# Side-chain substitutions in a minibinder against a Pseudomonadota cytoplasmic protein

A tryptophan, flanked in sequence by a tyrosine and a phenylalanine, marks the binding site on this target, a cytoplasmic protein from Pseudomonadota. These aromatic residues sit on a helix near the C-terminus, and nearby loops offer acidic side chains, hydrophobic patches and exposed backbone.

Target sequence: MSEPLVHDHEGRDYYRAHQYSSCHRKQIERSEVCGCFYCLSVFPPTQIEEWLREGDGTALCPECSIDSVIGSASGFPITREFLQKMHDYWFAGA

The starting design is a helical minibinder of 67 residues: NKKERRKKMLLELIEKLPENFAKEIEEVLEKVRNEGMSKEEGEAEIDDILFRAAIQIGKLINRLKSL

Structure prediction before any mutation:
Amino acid sequence: MSEPLVHDHEGRDYYRAHQYSSCHRKQIERSEVCGCFYCLSVFPPTQIEEWLREGDGTALCPECSIDSVIGSASGFPITREFLQKMHDYWFAGA
Amino acid sequence: NKKERRKKMLLELIEKLPENFAKEIEEVLEKVRNEGMSKEEGEAEIDDILFRAAIQIGKLINRLKSL
């Protein structure tokens, strides 16, 4: 009764935030700040130099080139703490 | 070569991710064996780990193929 199940609030947030890391060029371009949940870098959207051709575009992180970029327009906080938790969830501390 | 550096990075990540997800599975098994986690909760946790691993490893493999 006291232990959370697989789909607790934190897991649902990280799953939902991951969905904002692809096919998201329009959202990224209207964001004030972006973050990469692989390398934890934070940058304005204007630093993004490469986009995968899928949907309206998927950003590659300008620092590490992994397609793990989320923008502030997603509604998720672009903070070191949130990005670290996303990293742990999706990259298992890699 | 920029494309070759990205390919090498993706290959290293694809090799490392299964190891790290396997560590998460071992930690759950330890909790079931020694720390009072129920078998049912352990199975649910492992299912979640496998689901996340499949999504991420599959995505990275697709990125490697598209280089």

All structures and binding outcomes described here come from computation, and none from measurement. Each mutant is made from the best design so far, called the parent, and is compared with it.

## L13A

Predicted binding is reduced. In the binder's first helix, L13 rests against target Y38 and F91, whereas alanine reaches only Y38. Binder M9 also loses Y38, and binder N20 loses its hydrogen bond to the target A92 backbone. Spanning these rings probably takes a larger aliphatic side chain.

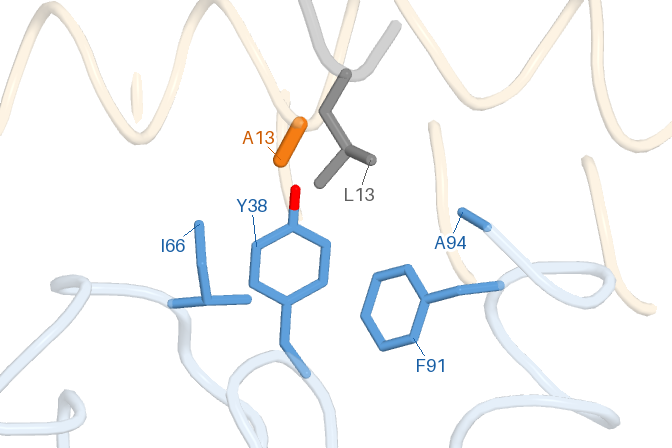
L13A near target Y38, I66 and F91, with the old side chain in gray, the new one in orange and target residues in blue. In every panel, a dashed line is a polar contact in that particular model; the text goes by what most predictions agree on, which may be fewer bonds.

## N20E + R52W + Q56K

This mutant scores far below the parent. In the parent, binder N20, R52 and Q56 hydrogen-bond to the target backbone at A92, Y89 and W90, respectively, and Q56 also bonds to target H18. The mutant cannot be placed reliably on the target, so its contacts are unknown and no single substitution can be blamed.

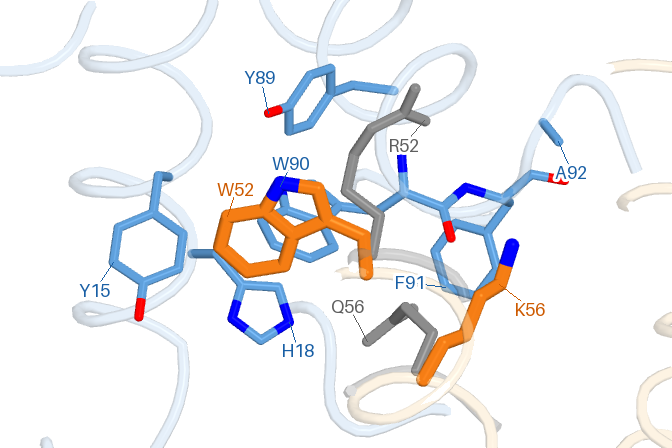
R52W and Q56K near target Y15, H18, Y89 and W90, with the mutant laid onto the parent's pose.

## E45F

Predicted binding is essentially unchanged, and the parent stays. E45, on the binder's second helix, has no consistent partner, while phenylalanine reaches target L5 and V6. Extra hydrophobic contact outside the main site does not necessarily help.

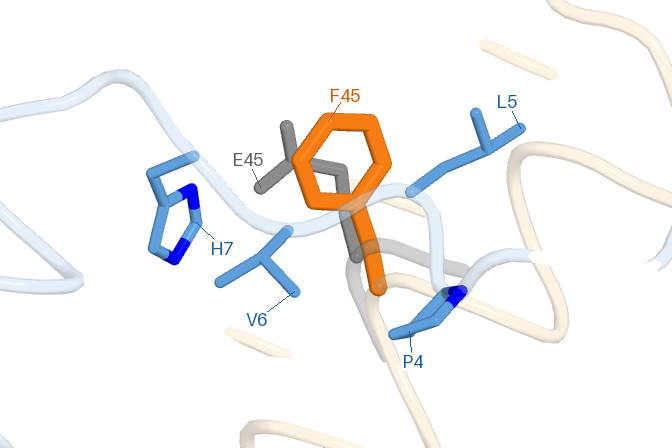
E45F beside target P4, L5, V6 and H7.

## R6H + Q56I + R63M

Predicted binding is sharply reduced. Histidine at binder position 6 contacts target C64 and S65 but gives up the salt bridge to E50. Isoleucine at 56 lies against target W90 and F91 without glutamine's hydrogen bonds. Methionine at 63 trades salt bridges with target E54 and D67 for contact with I66. The combined loss of polar interactions is a plausible cause.

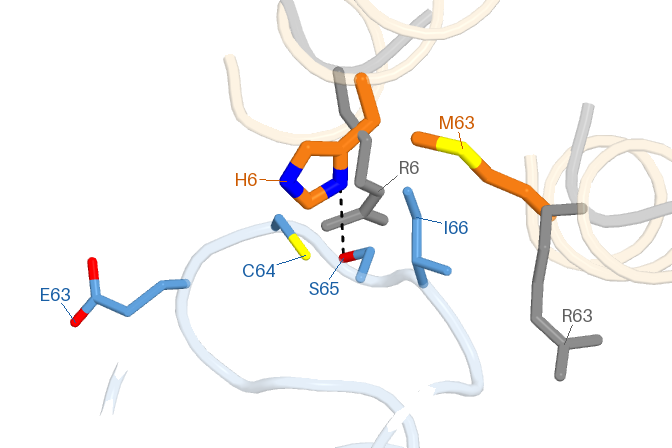
R63M and R6H near target C64, S65 and I66, with the parent laid onto the mutant's pose.

## A44V + E45V + R63Y

The mutant scores below the parent. Binder V44 gains target L5, and position 45 still has no regular partner. Binder R63 engages target L52, E54 and D67, but tyrosine holds none of them. Leaving that patch may explain the decline, although the substitutions are not separated.

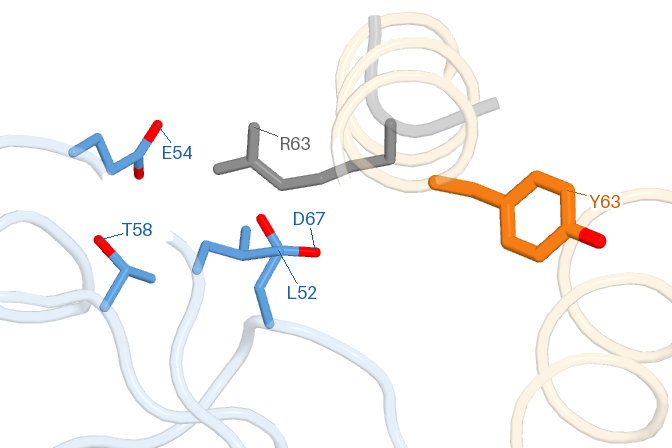
R63Y with target L52, E54 and D67.

## N20I

Here predicted binding is reduced. Isoleucine, on the binder's first helix, keeps asparagine's contacts with target A92 and A94 but cannot hydrogen-bond to the A92 backbone. That bond is the visible difference, though the cost may instead come from placing a bulky, branched hydrophobe beside exposed backbone.

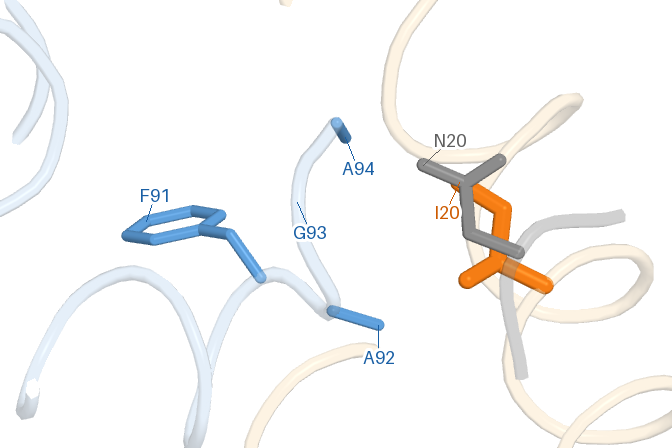
N20I alongside target F91, A92, G93 and A94.

## R6K

Predicted binding is improved, and this mutant becomes the parent. Lysine, early in the binder's first helix, preserves the salt bridge to target E50 and the contact with S65, while letting go of target L60.

Other contacts rearrange. Binder Q56 gains target F91, binder L60 gains target I66, and binder K59 exchanges its salt bridge with target D67 for a hydrogen bond to the S21 backbone. Binder M9 and K16 lose target Y38 and A94, respectively. The benefit may lie in this wider settling, since the local contacts do not explain it.

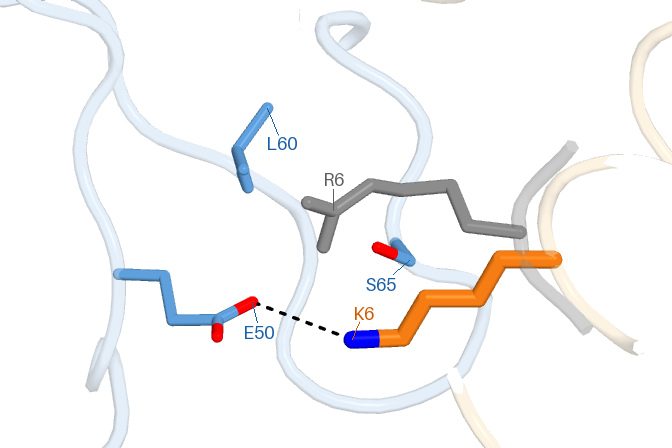
R6K next to target E50, L60 and S65.

## N20G + F51M + R63Q

This combination scores above the parent and is carried forward, together with K6. Glycine at binder position 20 gives up the hydrogen bond to target A92 and only grazes it. Methionine at 51 keeps target Y15 but loses P4, while binder D48 and R52 both gain contact with Y15.

In the current parent, binder R63 hydrogen-bonds to target S65 and lies against L52, L60 and D67. Glutamine retains L52 and D67 and bonds to the backbone of both S65 and D67. An amide can donate and accept hydrogen bonds, which may suit this loop, but the gain belongs to the substitutions as a group.

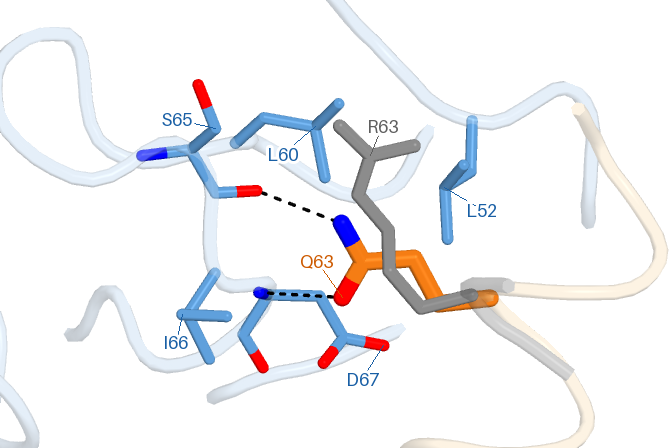
R63Q among target L52, L60, S65, I66 and D67.

## L13A + F21I + L60K

Predicted binding is greatly reduced. Alanine at binder position 13 keeps target Y38 but loses I66 and F91, and isoleucine at 21 scarcely reaches target A92. Lysine at 60 gains a salt bridge to target D67 and contacts I66 and F91. These additions apparently cannot offset poorer packing along the first helix, and a charge beside hydrophobic residues may carry its own cost.

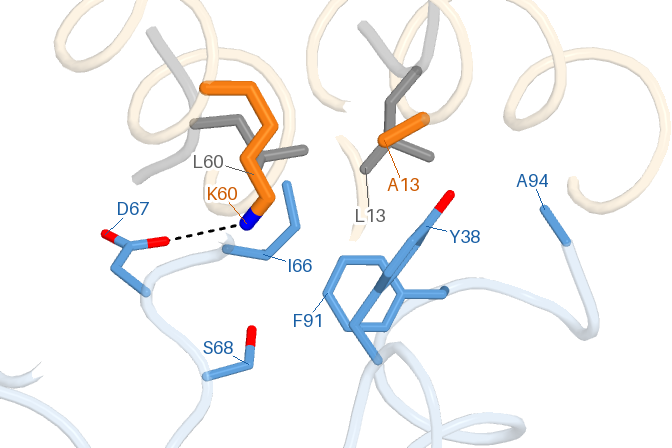
L60K and L13A near target Y38, I66, D67 and F91.

## K6H + F21V + K59Y

The mutant falls far below the parent. Binder K6 normally pairs with target E50, binder F21 covers target A92, and binder K59 hydrogen-bonds to target S21 and the D67 backbone. The substitutions remove positive charge and shrink a hydrophobic side chain. No dependable model of the complex emerges, so which change matters is unresolved.

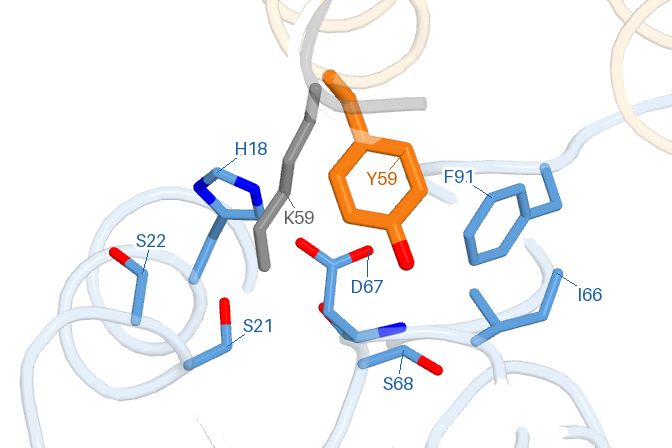
K59Y with target H18, S21, S22 and D67.

## Q63S

This substitution alone strongly reduces predicted binding. Near the end of the binder's second helix, serine still hydrogen-bonds to target D67, but it lacks glutamine's bond to the S65 backbone and its packing against L52. Binder D48 and R52 also lose target Y15. Polarity therefore seems insufficient at 63 without the length to span the loop.

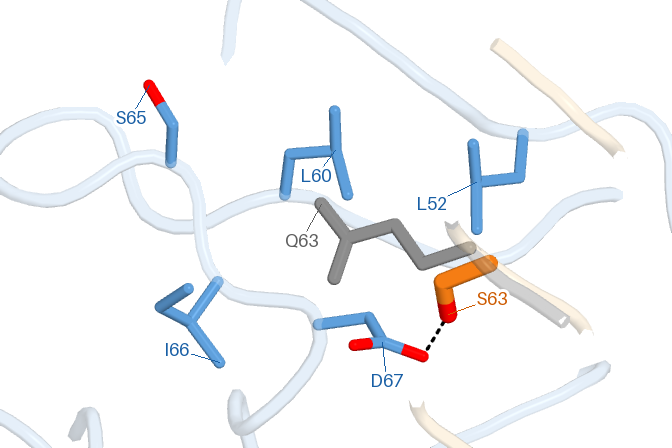
Q63S beside target L52, S65 and D67.

## G20I + F21L + Q56M

The result scores well below the parent, by a large margin. Binder I20 gains target A94, but L21 loses steady contact with the target. Methionine at 56 retains target W90 and F91 and cannot replace glutamine's hydrogen bond to H18. Binder L13 and L17 also come away from F91. Both polar and hydrophobic losses may contribute.

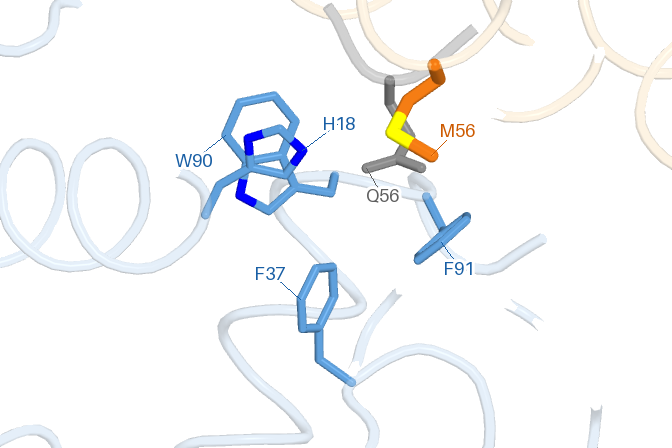
Q56M among target H18, F37, W90 and F91.

## I25V

Predicted binding stays about the same, so the substitution is not kept. Neither side chain at this position on the binder's first helix makes lasting contact with the target, and removing a methyl group appears to be tolerated.

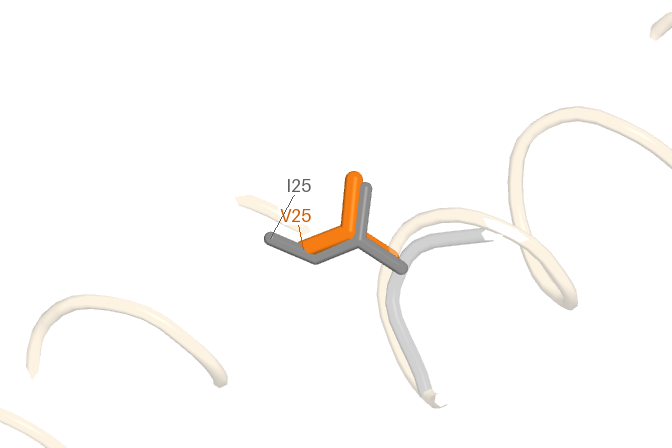
I25V, with no target residue close enough to draw.

## M9L + L13Y + G20L

A large reduction in predicted binding follows. Binder M9 and L13 both contact target I66 in the parent. Leucine at 9 merely brushes target C64, tyrosine at 13 keeps only Y38 and F91, and leucine at 20 reaches target A94. Binder L10 picks up I66, but hydrogen bonds from binder D48 and N62 to target Y15 and E54 disappear. The new shapes may disturb how both helices sit.

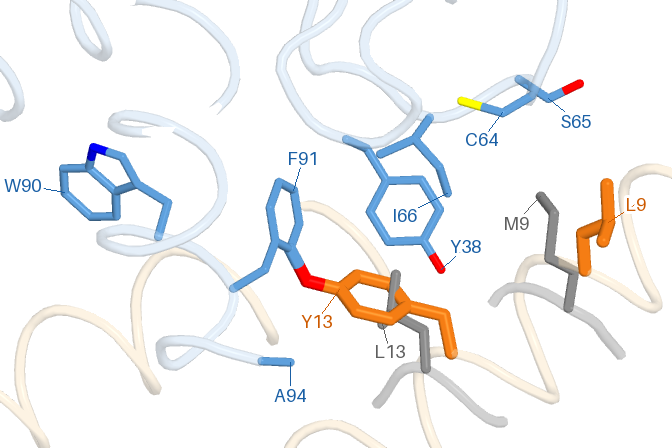
L13Y and M9L near target Y38, C64, I66 and F91.

## K6R

Restoring arginine leaves predicted binding effectively unchanged, and the parent keeps lysine. Both residues form the salt bridge to target E50, and arginine adds a hydrogen bond to target S65 without evident benefit. Lysine's earlier advantage may thus depend on the surrounding sequence.

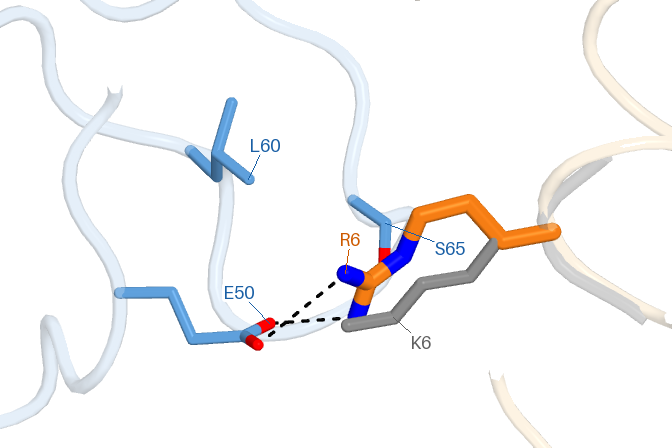
K6R next to target E50, L60 and S65.

## F21L

This mutant scores far below the parent. Phenylalanine on the binder's first helix rests on target A92, which leucine hardly reaches. So small a contact change does not readily explain so large an effect. The ring may also support the binder's own helix packing. Either way, F21L could account for much of the earlier decline with G20I + F21L + Q56M.

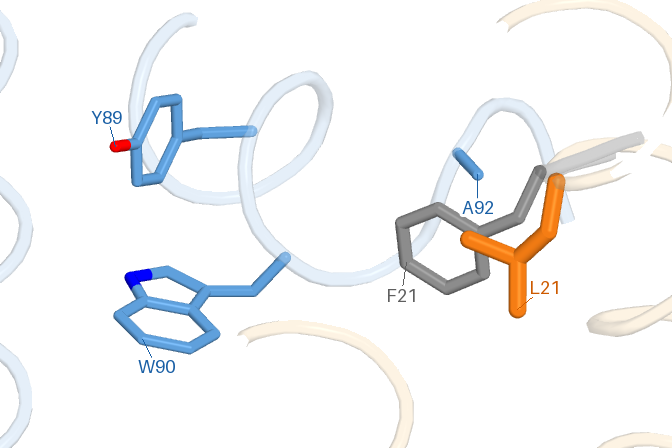
F21L near target Y89, W90 and A92.

## L10W + M51V + K59Y

Predicted binding is severely reduced. In the parent, binder L10 skims target I66, binder M51 lies on target Y15, and binder K59 fits among target H18, S21 and D67. The mutant's placement is too uncertain to assign contacts. Both mutants containing K59Y share this problem, which casts suspicion on tyrosine, though neither isolates it.

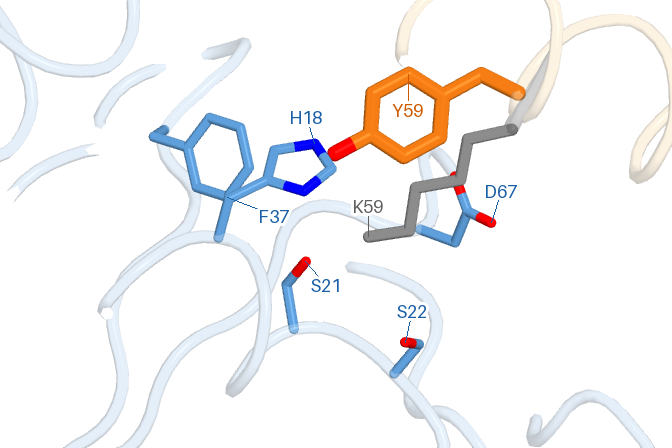
K59Y near target H18, S21 and D67, with the mutant laid onto the parent's pose.

## Q63L

Leucine puts the mutant far below the parent. It is close to glutamine in size, but its side chain cannot hydrogen-bond to the target backbone at S65 and D67, and it only leans on S65. The binder shifts, losing contacts with target I66 and Y15 while gaining others, including a salt bridge from binder K2 to target E49. Together with Q63S, this suggests that position 63 needs both reach and hydrogen bonding.

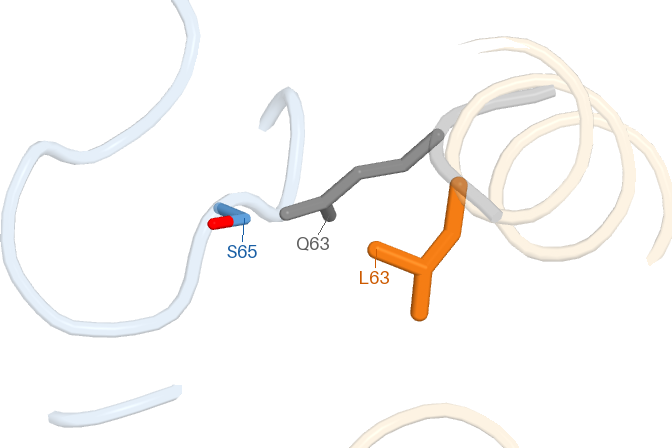
Q63L beside target S65, with the parent laid onto the mutant's pose.

## M9H + R52I + Q56T

Predicted binding drops steeply. Histidine at binder position 9 maintains contact with target I66. On the second helix, R52 and Q56 lie across the target's aromatic residues and hydrogen-bond to its Y89 backbone and H18, whereas isoleucine and threonine only graze W90. Binder D48 and M51 also lose target Y15. The short, branched replacements probably lack the necessary reach, though their individual effects are unknown.

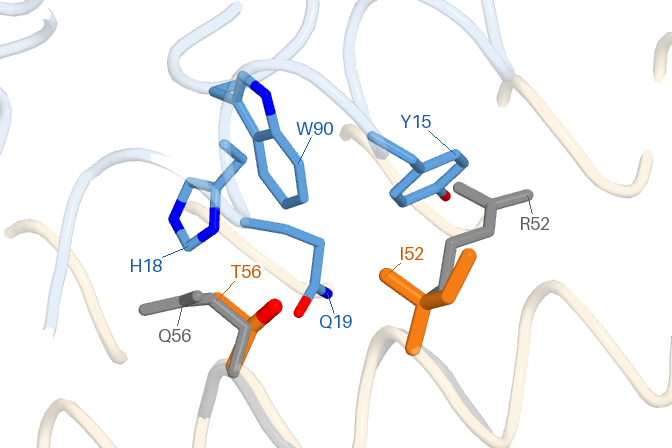
R52I and Q56T near target Y15, H18 and W90, with the parent laid onto the mutant's pose.

## The best design: R6K + N20G + F51M + R63Q

The best design, with predicted binding greatly improved over the start and a confidently modelled interface, has this sequence: NKKERKKKMLLELIEKLPEGFAKEIEEVLEKVRNEGMSKEEGEAEIDDILMRAAIQIGKLINQLKSL

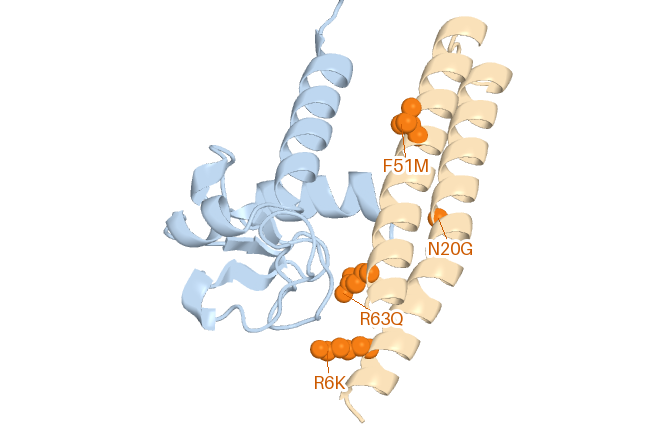
The whole complex, with the target in pale blue, the binder in pale orange and side chains that differ from the start as orange spheres.

## What this target wants from a binder

On the binder's first helix, the predictions favor leucine at 13 against target Y38, I66 and F91, and phenylalanine at 21 beside target A92. Single substitutions support both choices. Either lysine or arginine at 6 can pair with target E50. Glycine at 20 and, on the second helix, methionine at 51 belong to the best combination, but neither is tested alone.

Along the second helix, the predictions favor long side chains with polar tips. The clearest case is glutamine at 63, which reaches the target backbone at S65 and D67. Binder R52 and Q56 combine packing on target W90 with hydrogen bonds, and binder K59 links target S21 and D67, although the evidence for these comes from combined substitutions.

The predictions argue against shrinking binder L13 or F21, placing a bulky hydrophobe at 20, or using a short or nonpolar residue at 63. Less directly, they also argue against replacing R52, Q56 or K59 with aromatic or short, branched residues.